The target is an alkaline metalloendoprotease from Gammaproteobacteria, or possibly one domain of it. Its site is a surface of strands and the loops around them, and the binder is a helical miniprotein of 79 residues.

Target sequence: MFVFGASSDSNRAGQDTIRDFVSGQDKIDVSAISTLSALQFVNAFSGHAGEAILNYNQSSNLGSLAIDFTGQGAGEFLVGTVGQAFAADIIV

Starting binder: SSLDRALFMARVGIFGVNEPQMRQLLRFIEEARGSIGRRDARELLRLIRRIMRSEDFRGLSPELRRRAREAVRFLERRA

Predicted complex (target, then binder):
């Protein structure tokens, strides 16, 4: 379980990377900073609050979760993973 | 700011990039042209060059790859 208390806990200059992420065992919990009931997973931000980009590059085994909590058109939250995370692994 | 958005999307791109994401990154850079200082240009260059070495980048359309190279040339003049 990886819990984040504020969007600044993992942002651009000092973003965390979860090195041993195991889907189905590990969770990314952003419920403490989200007022949303669900995320909308998209391929690019459109300016709507609650959009999330969930990336994974199979050749590098690196992934990322980016969330636009406020609808700014780019995210306020970014965390990297070593290992693939899926939407079901994210607690909003 | 468009500069902050460009930096954020470039950092996302380190983990992987697709057509809409690259298009959005390049648009933010274009919108921020007048406000990109030397330090930010160097950081964007570092990130974009790393993205351009990835397999994801090689799979992008020729048009987006060309726009990325143009953005690199612009940033090199600022850096």
């Amino acid at each position: 379980m990886f819990v984040f208390g504020a969007s600044s806990d993992s942002n651009r200059a000092g973003q965390d990377t979860i090195r041993d992420f195991v889907s189905g065992q590990d969770k990314i919990d952003v419920s403490a900073i989200s007022t949303l009931s669900a995320l909308q997973f998209v391929n690019a931000f459109s300016g709507h609050a609650g959009e999330a980009i969930l990336n994974y590059n199979q050749s590098s085994n690196l992934g990322s979760l980016a969330i636009d909590f406020t609808g700014q058109g780019a995210g306020e939250f970014l965390v990297g993973t070593v290992g693939q995370a899926f939407a079901a692994d994210i607690i909003v | 700011s468009s500069l902050d958005r460009a930096l954020f999307m470039a950092r996302v791109g380190i983990f992987g990039v697709n057509e809409p994401q690259m298009r959005q990154l390049l648009r933010f850079i274009e919108e921020a042209r007048g406000s990109i200082g030397r330090r930010d240009a160097r950081e964007l260059l570092r990130l974009i060059r790393r993205i351009m070495r990835s397999e994801d980048f090689r799979g992008l359309s020729p048009e987006l790859r060309r726009r990325a190279r143009e953005a690199v040339r612009f940033l090199e003049r600022r850096a």

The target's strands contribute I53, L54, N55, N57, L62, G63, S64, A66, L78 and G80. Its loops add A13, T17, N43 to F45, S59 and Q72 to E76. All structures and outcomes here are computed predictions, with nothing measured. Mutations are always in the binder, and each mutant is built on and compared with the template, the best design so far.

The first mutation, L60→F, changes a loop residue that has no lasting contact with the target. The mutant is a better predicted binder and becomes the template. F60 makes no lasting contact either, and binder P20 eases away from target N43. The contacts do not explain the gain.

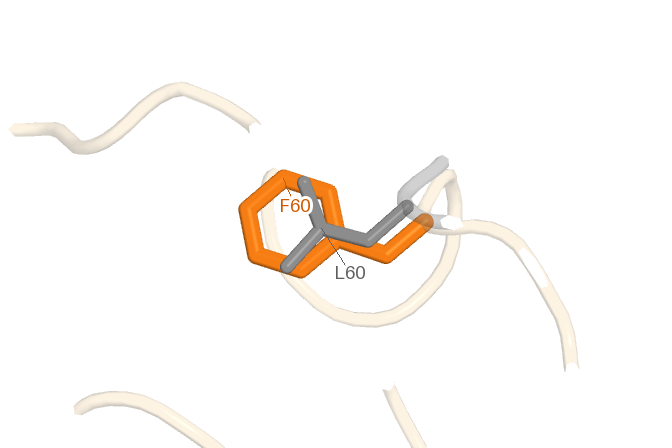
L60→F, with no target residue near enough to draw; in the close-ups the old side chain is gray, the new one orange and target residues blue. In every panel, a dashed line is a polar contact in that particular model; only those that persist from model to model count as bonds in the text.

V17→I and Q24→R are tried together. V17, in the loop after helix 1, grazes target N55, while Q24 in helix 2 hydrogen-bonds to the backbone of target F45. The pair is disfavored by the calculation, and the mutant cannot be placed reliably on the target. Arginine may be too long to keep the backbone bond, or isoleucine may crowd the loop; either could be responsible.

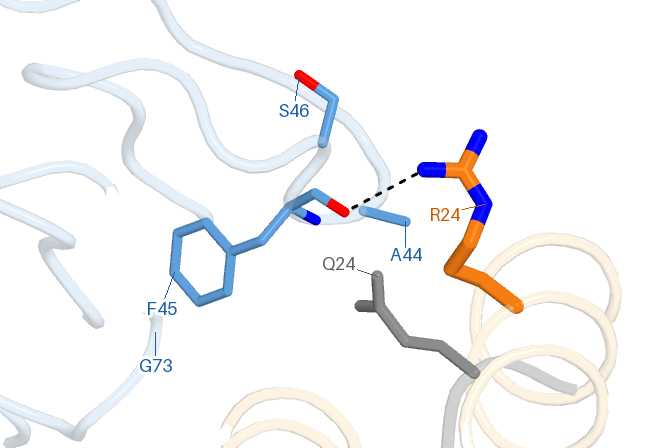
Q24→R beside target A44, F45, S46 and G73.

V12→F puts an aromatic ring in helix 1, where the valine rests against target L78. This is expected to be a much weaker binder, with no dependable bound arrangement. A broad, rigid ring probably does not fit between the helix and the target's strands.

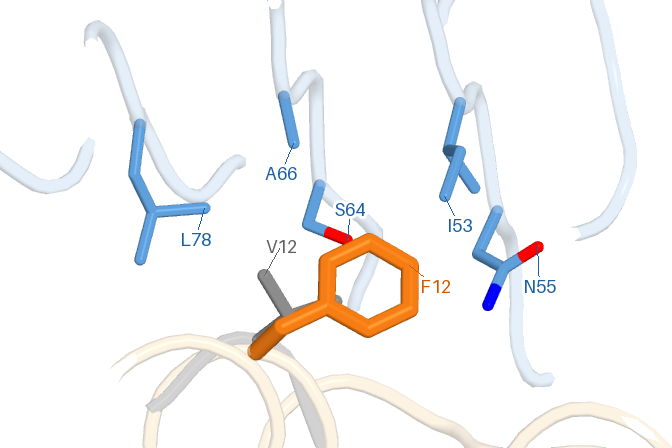
V12→F with target I53, N55, S64, A66 and L78.

F28→L shrinks a helix 2 residue that lightly brushes target G73. The result is a predicted loss. L28 has no steady contact with the target, binder R5 trades its hydrogen bond to the backbone of target Q72 for contact with G73, and binder Q21 leaves target I53. These wider shifts suggest that the ring helps position helices 1 and 2.

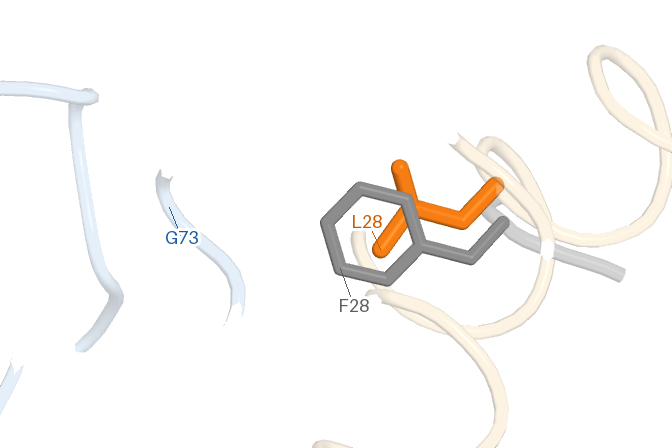
F28→L near target G73.

The next mutant combines R11→K and Q24→Y. R11 in helix 1 just reaches target L78, and Q24 has its hydrogen bond to the target's F45 backbone. The calculation strongly disfavors the pair and leaves its placement uncertain. Both mutants that replace Q24 fare worse, which fits a need for its amide, but each carries a second mutation that could be the cause.

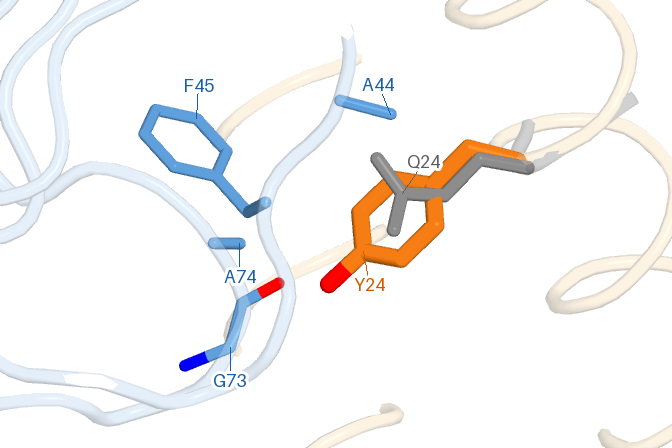
Q24→Y alongside target A44, F45, G73 and A74.

F8→H and F15→L alter two rings on helix 1. F8 lies against target A66, G75, F77 and L78, and F15 covers target G63, S64 and G80. The mutant is a far poorer predicted binder, without a reliable position on the target. Glycines leave flat patches that a ring can cover well, so losing F15 may be costly, though its effect cannot be separated from that of the more polar histidine at 8.

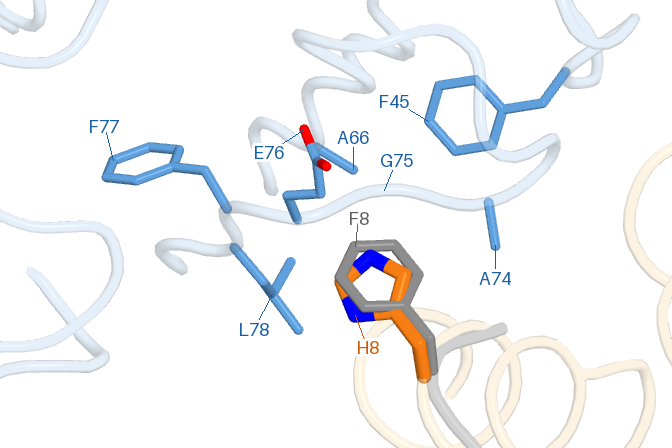
F8→H among target F45, A66, G75, F77 and L78.

N18→R lengthens a loop residue that only skims target N43. The calculation favors it, and R18 joins F60 in the template. The arginine hydrogen-bonds to N43, and binder P20 regains its contact with that residue. A long side chain with several hydrogen-bond donors seems to reach a partner that asparagine could only approach.

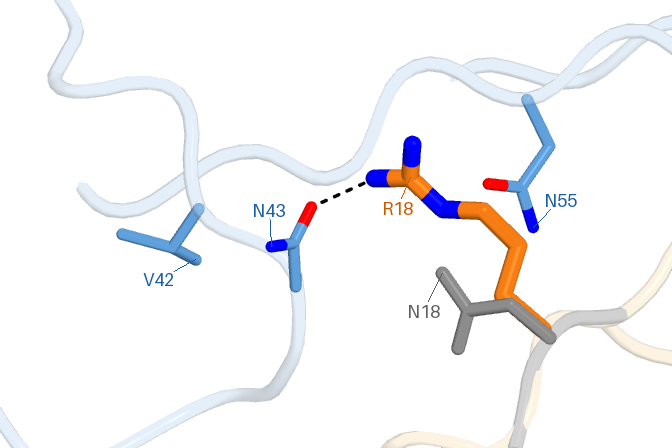
N18→R with target V42, N43 and N55.

R11→L replaces the arginine at the edge of target L78 with a shorter, nonpolar side chain. It brings a large predicted loss, and no convincing complex emerges. So light a contact does not explain the size of the effect. Lysine also appeared in a disfavored mutant, so something particular to arginine may matter here.

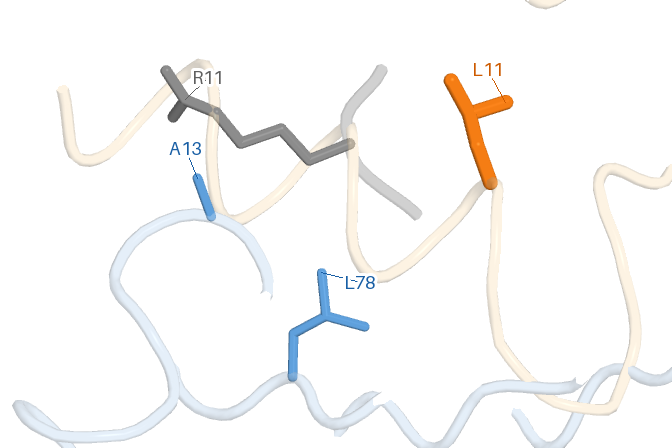
R11→L near target A13 and L78.

G16→H adds a side chain just after helix 1, where the glycine's backbone hydrogen-bonds to target N55. The mutant is expected to be a far weaker binder, and its bound position is unresolved. Glycine probably lets the chain turn tightly against the strand, in a space or conformation that histidine cannot accept.

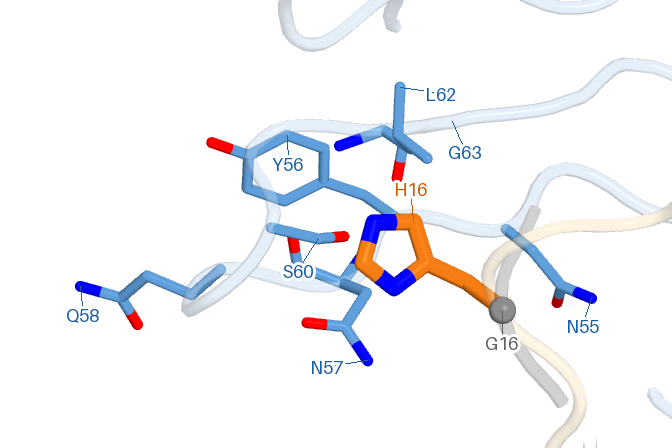
G16→H beside target N55, Y56, N57, L62 and G63.

E55→D shortens an acidic residue in helix 4 that hydrogen-bonds to target S59. This is a predicted gain, and D55 is carried forward. The aspartate keeps the bond to S59 and adds one to target N57. With the same charge on a shorter, less mobile arm, it may sit better between these polar side chains.

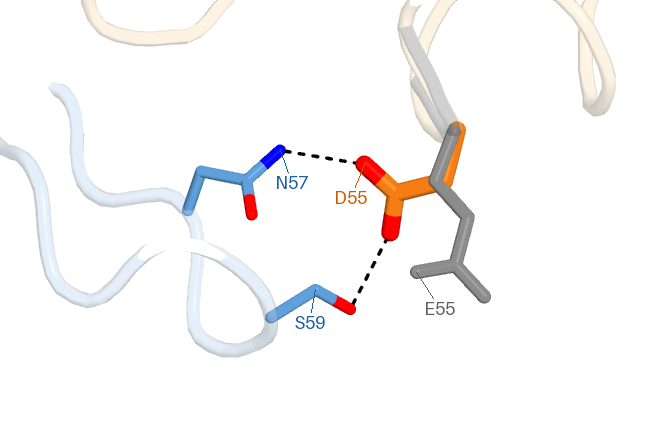
E55→D with target N57 and S59.

V17→G removes the loop side chain that sits at the fringe of target N55. The mutant is heavily disfavored by the calculation and finds no trustworthy placement. The small lost contact hardly accounts for this. More likely, a second glycine next to G16 loosens the loop, or removes support that valine gives to the binder's own fold.

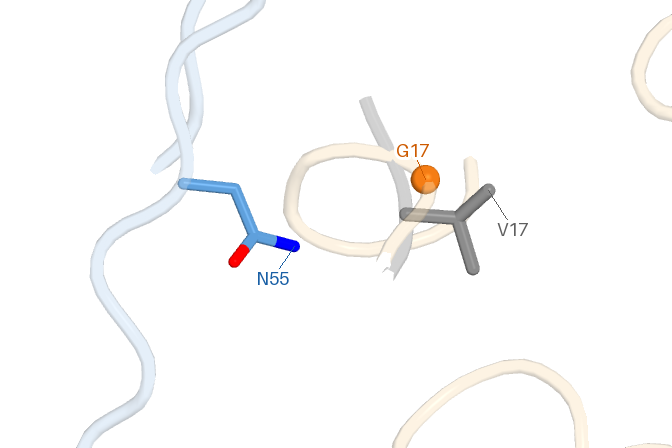
V17→G next to target N55.

R5→Q takes the charge off a helix 1 residue that hydrogen-bonds to the backbone of target Q72 and leans on target A74. Predicted binding is essentially unchanged, and the template keeps R5. Glutamine makes both of the same contacts, suggesting that a flexible hydrogen-bond donor is enough and the charge is dispensable.

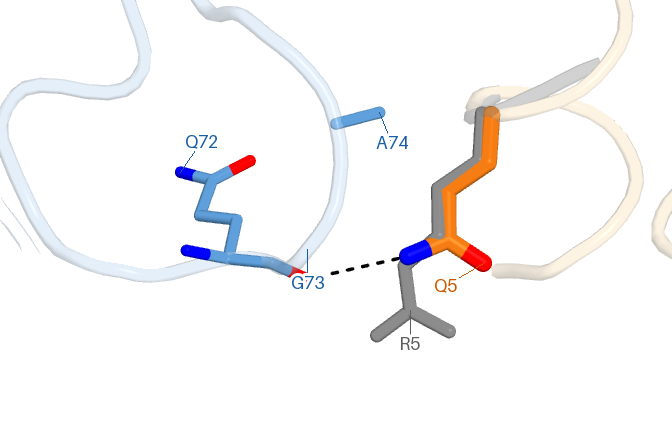
R5→Q against target Q72, G73 and A74.

R5→W sets a bulky ring in place of the same arginine, beside target Q72 and A74. This mutant is a much poorer predicted binder, with no well-defined complex. Since glutamine is tolerated, lost charge is an unlikely cause. Tryptophan is probably too wide and stiff to follow the target loop.

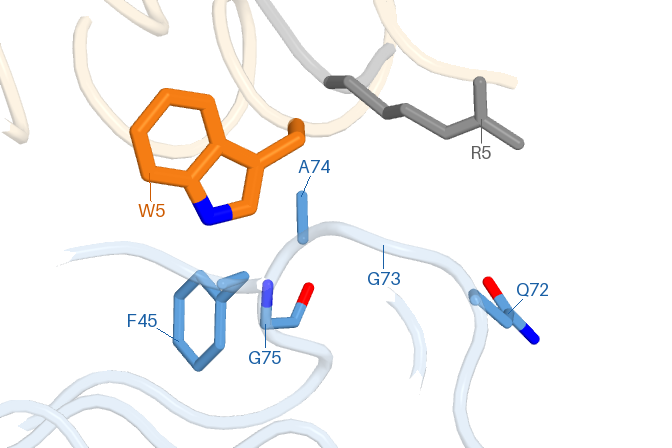
R5→W with target F45 and Q72 to G75.

P20→Y changes a proline at the start of helix 2 that lightly touches target N43 and A44. The predicted loss is large, and the binder's position becomes uncertain. Proline suits the first turn of a helix and takes little room, so tyrosine may both unsettle the helix and crowd the target loop.

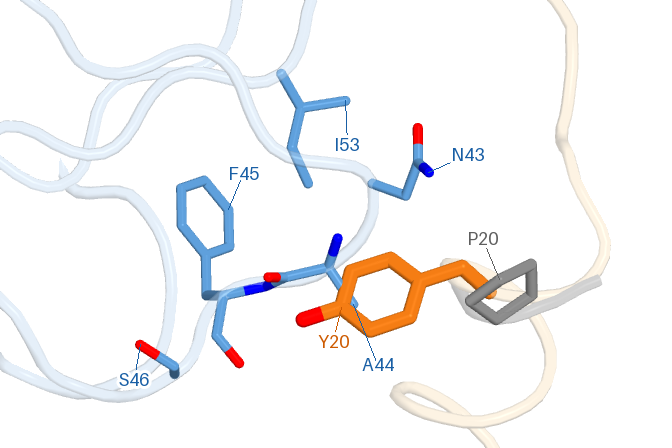
P20→Y near target N43, A44, F45, S46 and I53.

R18→F replaces the loop arginine, which in the current template hydrogen-bonds to target N43 and N55. The mutant is expected to be a much weaker binder. F18 only grazes the two asparagines, and binder F8 loses contact with target E76. The ring has no donors to offer these amides, which suggests that the arginine's value lies in hydrogen bonding more than in size.

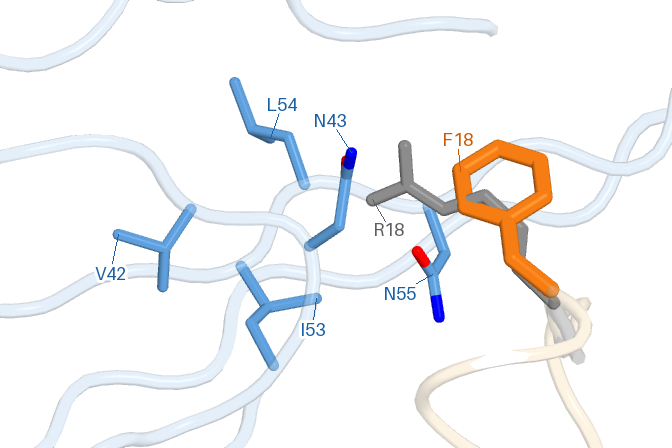
R18→F with target N43, I53, L54 and N55.

F8→N and V12→M change neighboring turns of helix 1. F8 spreads over target A66 and G75 to L78, while V12 meets target L78. The pair is favored by the calculation, and both mutations enter the template. N8 hydrogen-bonds to the backbone of target G73 and stays against G75, while M12 reaches target I53, A66 and L78. Binder R5 also settles against target Q72 and G73, and binder M9 against target A74.

The two mutations may be complementary, with methionine taking over nonpolar surface that F8 vacates and asparagine pairing with the loop backbone. Methionine can also bend where the phenylalanine tried at 12 could not. Neither mutation is tested alone, so the gain belongs to the pair.

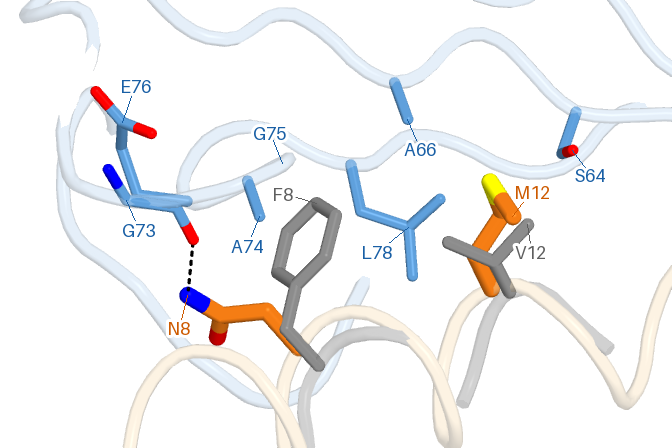
F8→N and V12→M with target S64, A66, G73, G75 and L78.

M12→Q comes with D56→Y. M12 lies among target I53, A66 and L78, and D56 in helix 4 hydrogen-bonds to target N57. The outcome is a large predicted loss. Q12 keeps those neighbors and adds hydrogen bonds to target S64 and the I53 backbone. The new tyrosine rests against N57 and bonds to the backbone of the target's own Y56, while binder M9 loses target F45. The added bonds may not repay burying an amide among nonpolar residues, or giving up the aspartate's bond to N57 may be the greater cost.

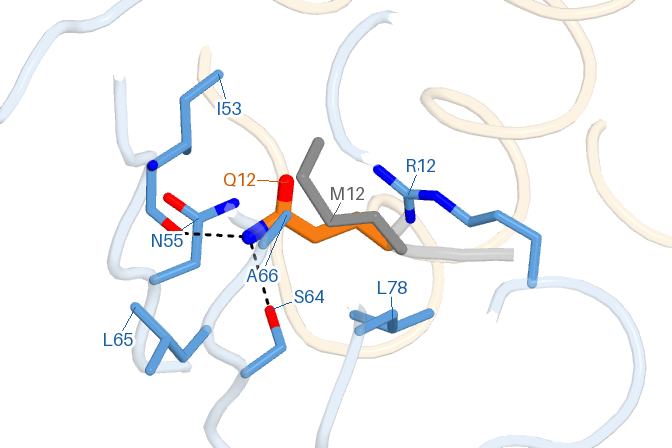
M12→Q among target I53, N55, S64, A66 and L78.

The best design overall carries F8→N, V12→M, N18→R, E55→D and L60→F. It is expected to be a much stronger binder than the starting design, and its interface is predicted with confidence.

Final binder: SSLDRALNMARMGIFGVREPQMRQLLRFIEEARGSIGRRDARELLRLIRRIMRSDDFRGFSPELRRRAREAVRFLERRA

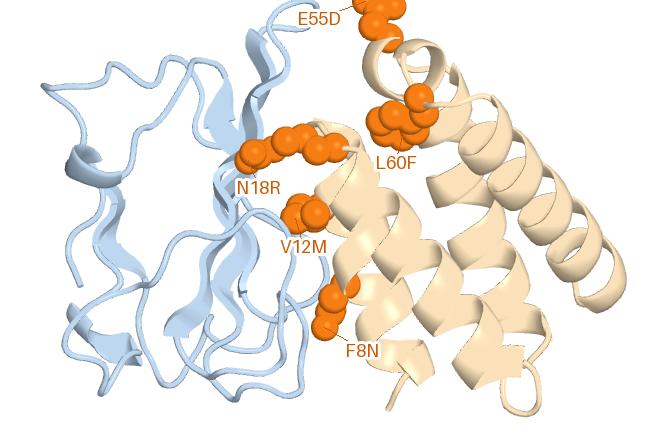
The final complex, with the target pale blue, the binder pale orange and side chains that differ from the start shown as orange spheres.

Against this target, the predictions favor a nonpolar center bordered by hydrogen bonds. At the center, binder M12 offers a flexible chain to target I53, A66 and L78, and is favored together with N8, which bonds to the target's G73 backbone. Binder F15 covers target G63, S64 and G80, and M9 meets target F45 and A74, though neither is tested alone. Along the target's Q72 to A74 loop, the calculation accepts arginine or glutamine at binder position 5 and prefers phenylalanine to leucine at 28.

On the polar border, binder G16, R18 and Q21 hydrogen-bond to target N55, with R18 and Q21 also holding N43, and binder Q24 bonds to the target's F45 backbone. The binder's short acids, D55 and D56, pair with target S59 and N57. The predictions also favor keeping binder R11, V17, P20 and F60, despite their slight or absent contacts. They weigh most consistently against new rings at binder positions 5, 12, 16, 18 and 20 and, less certainly, against a polar residue at 12 or the replacement of Q24 or D56.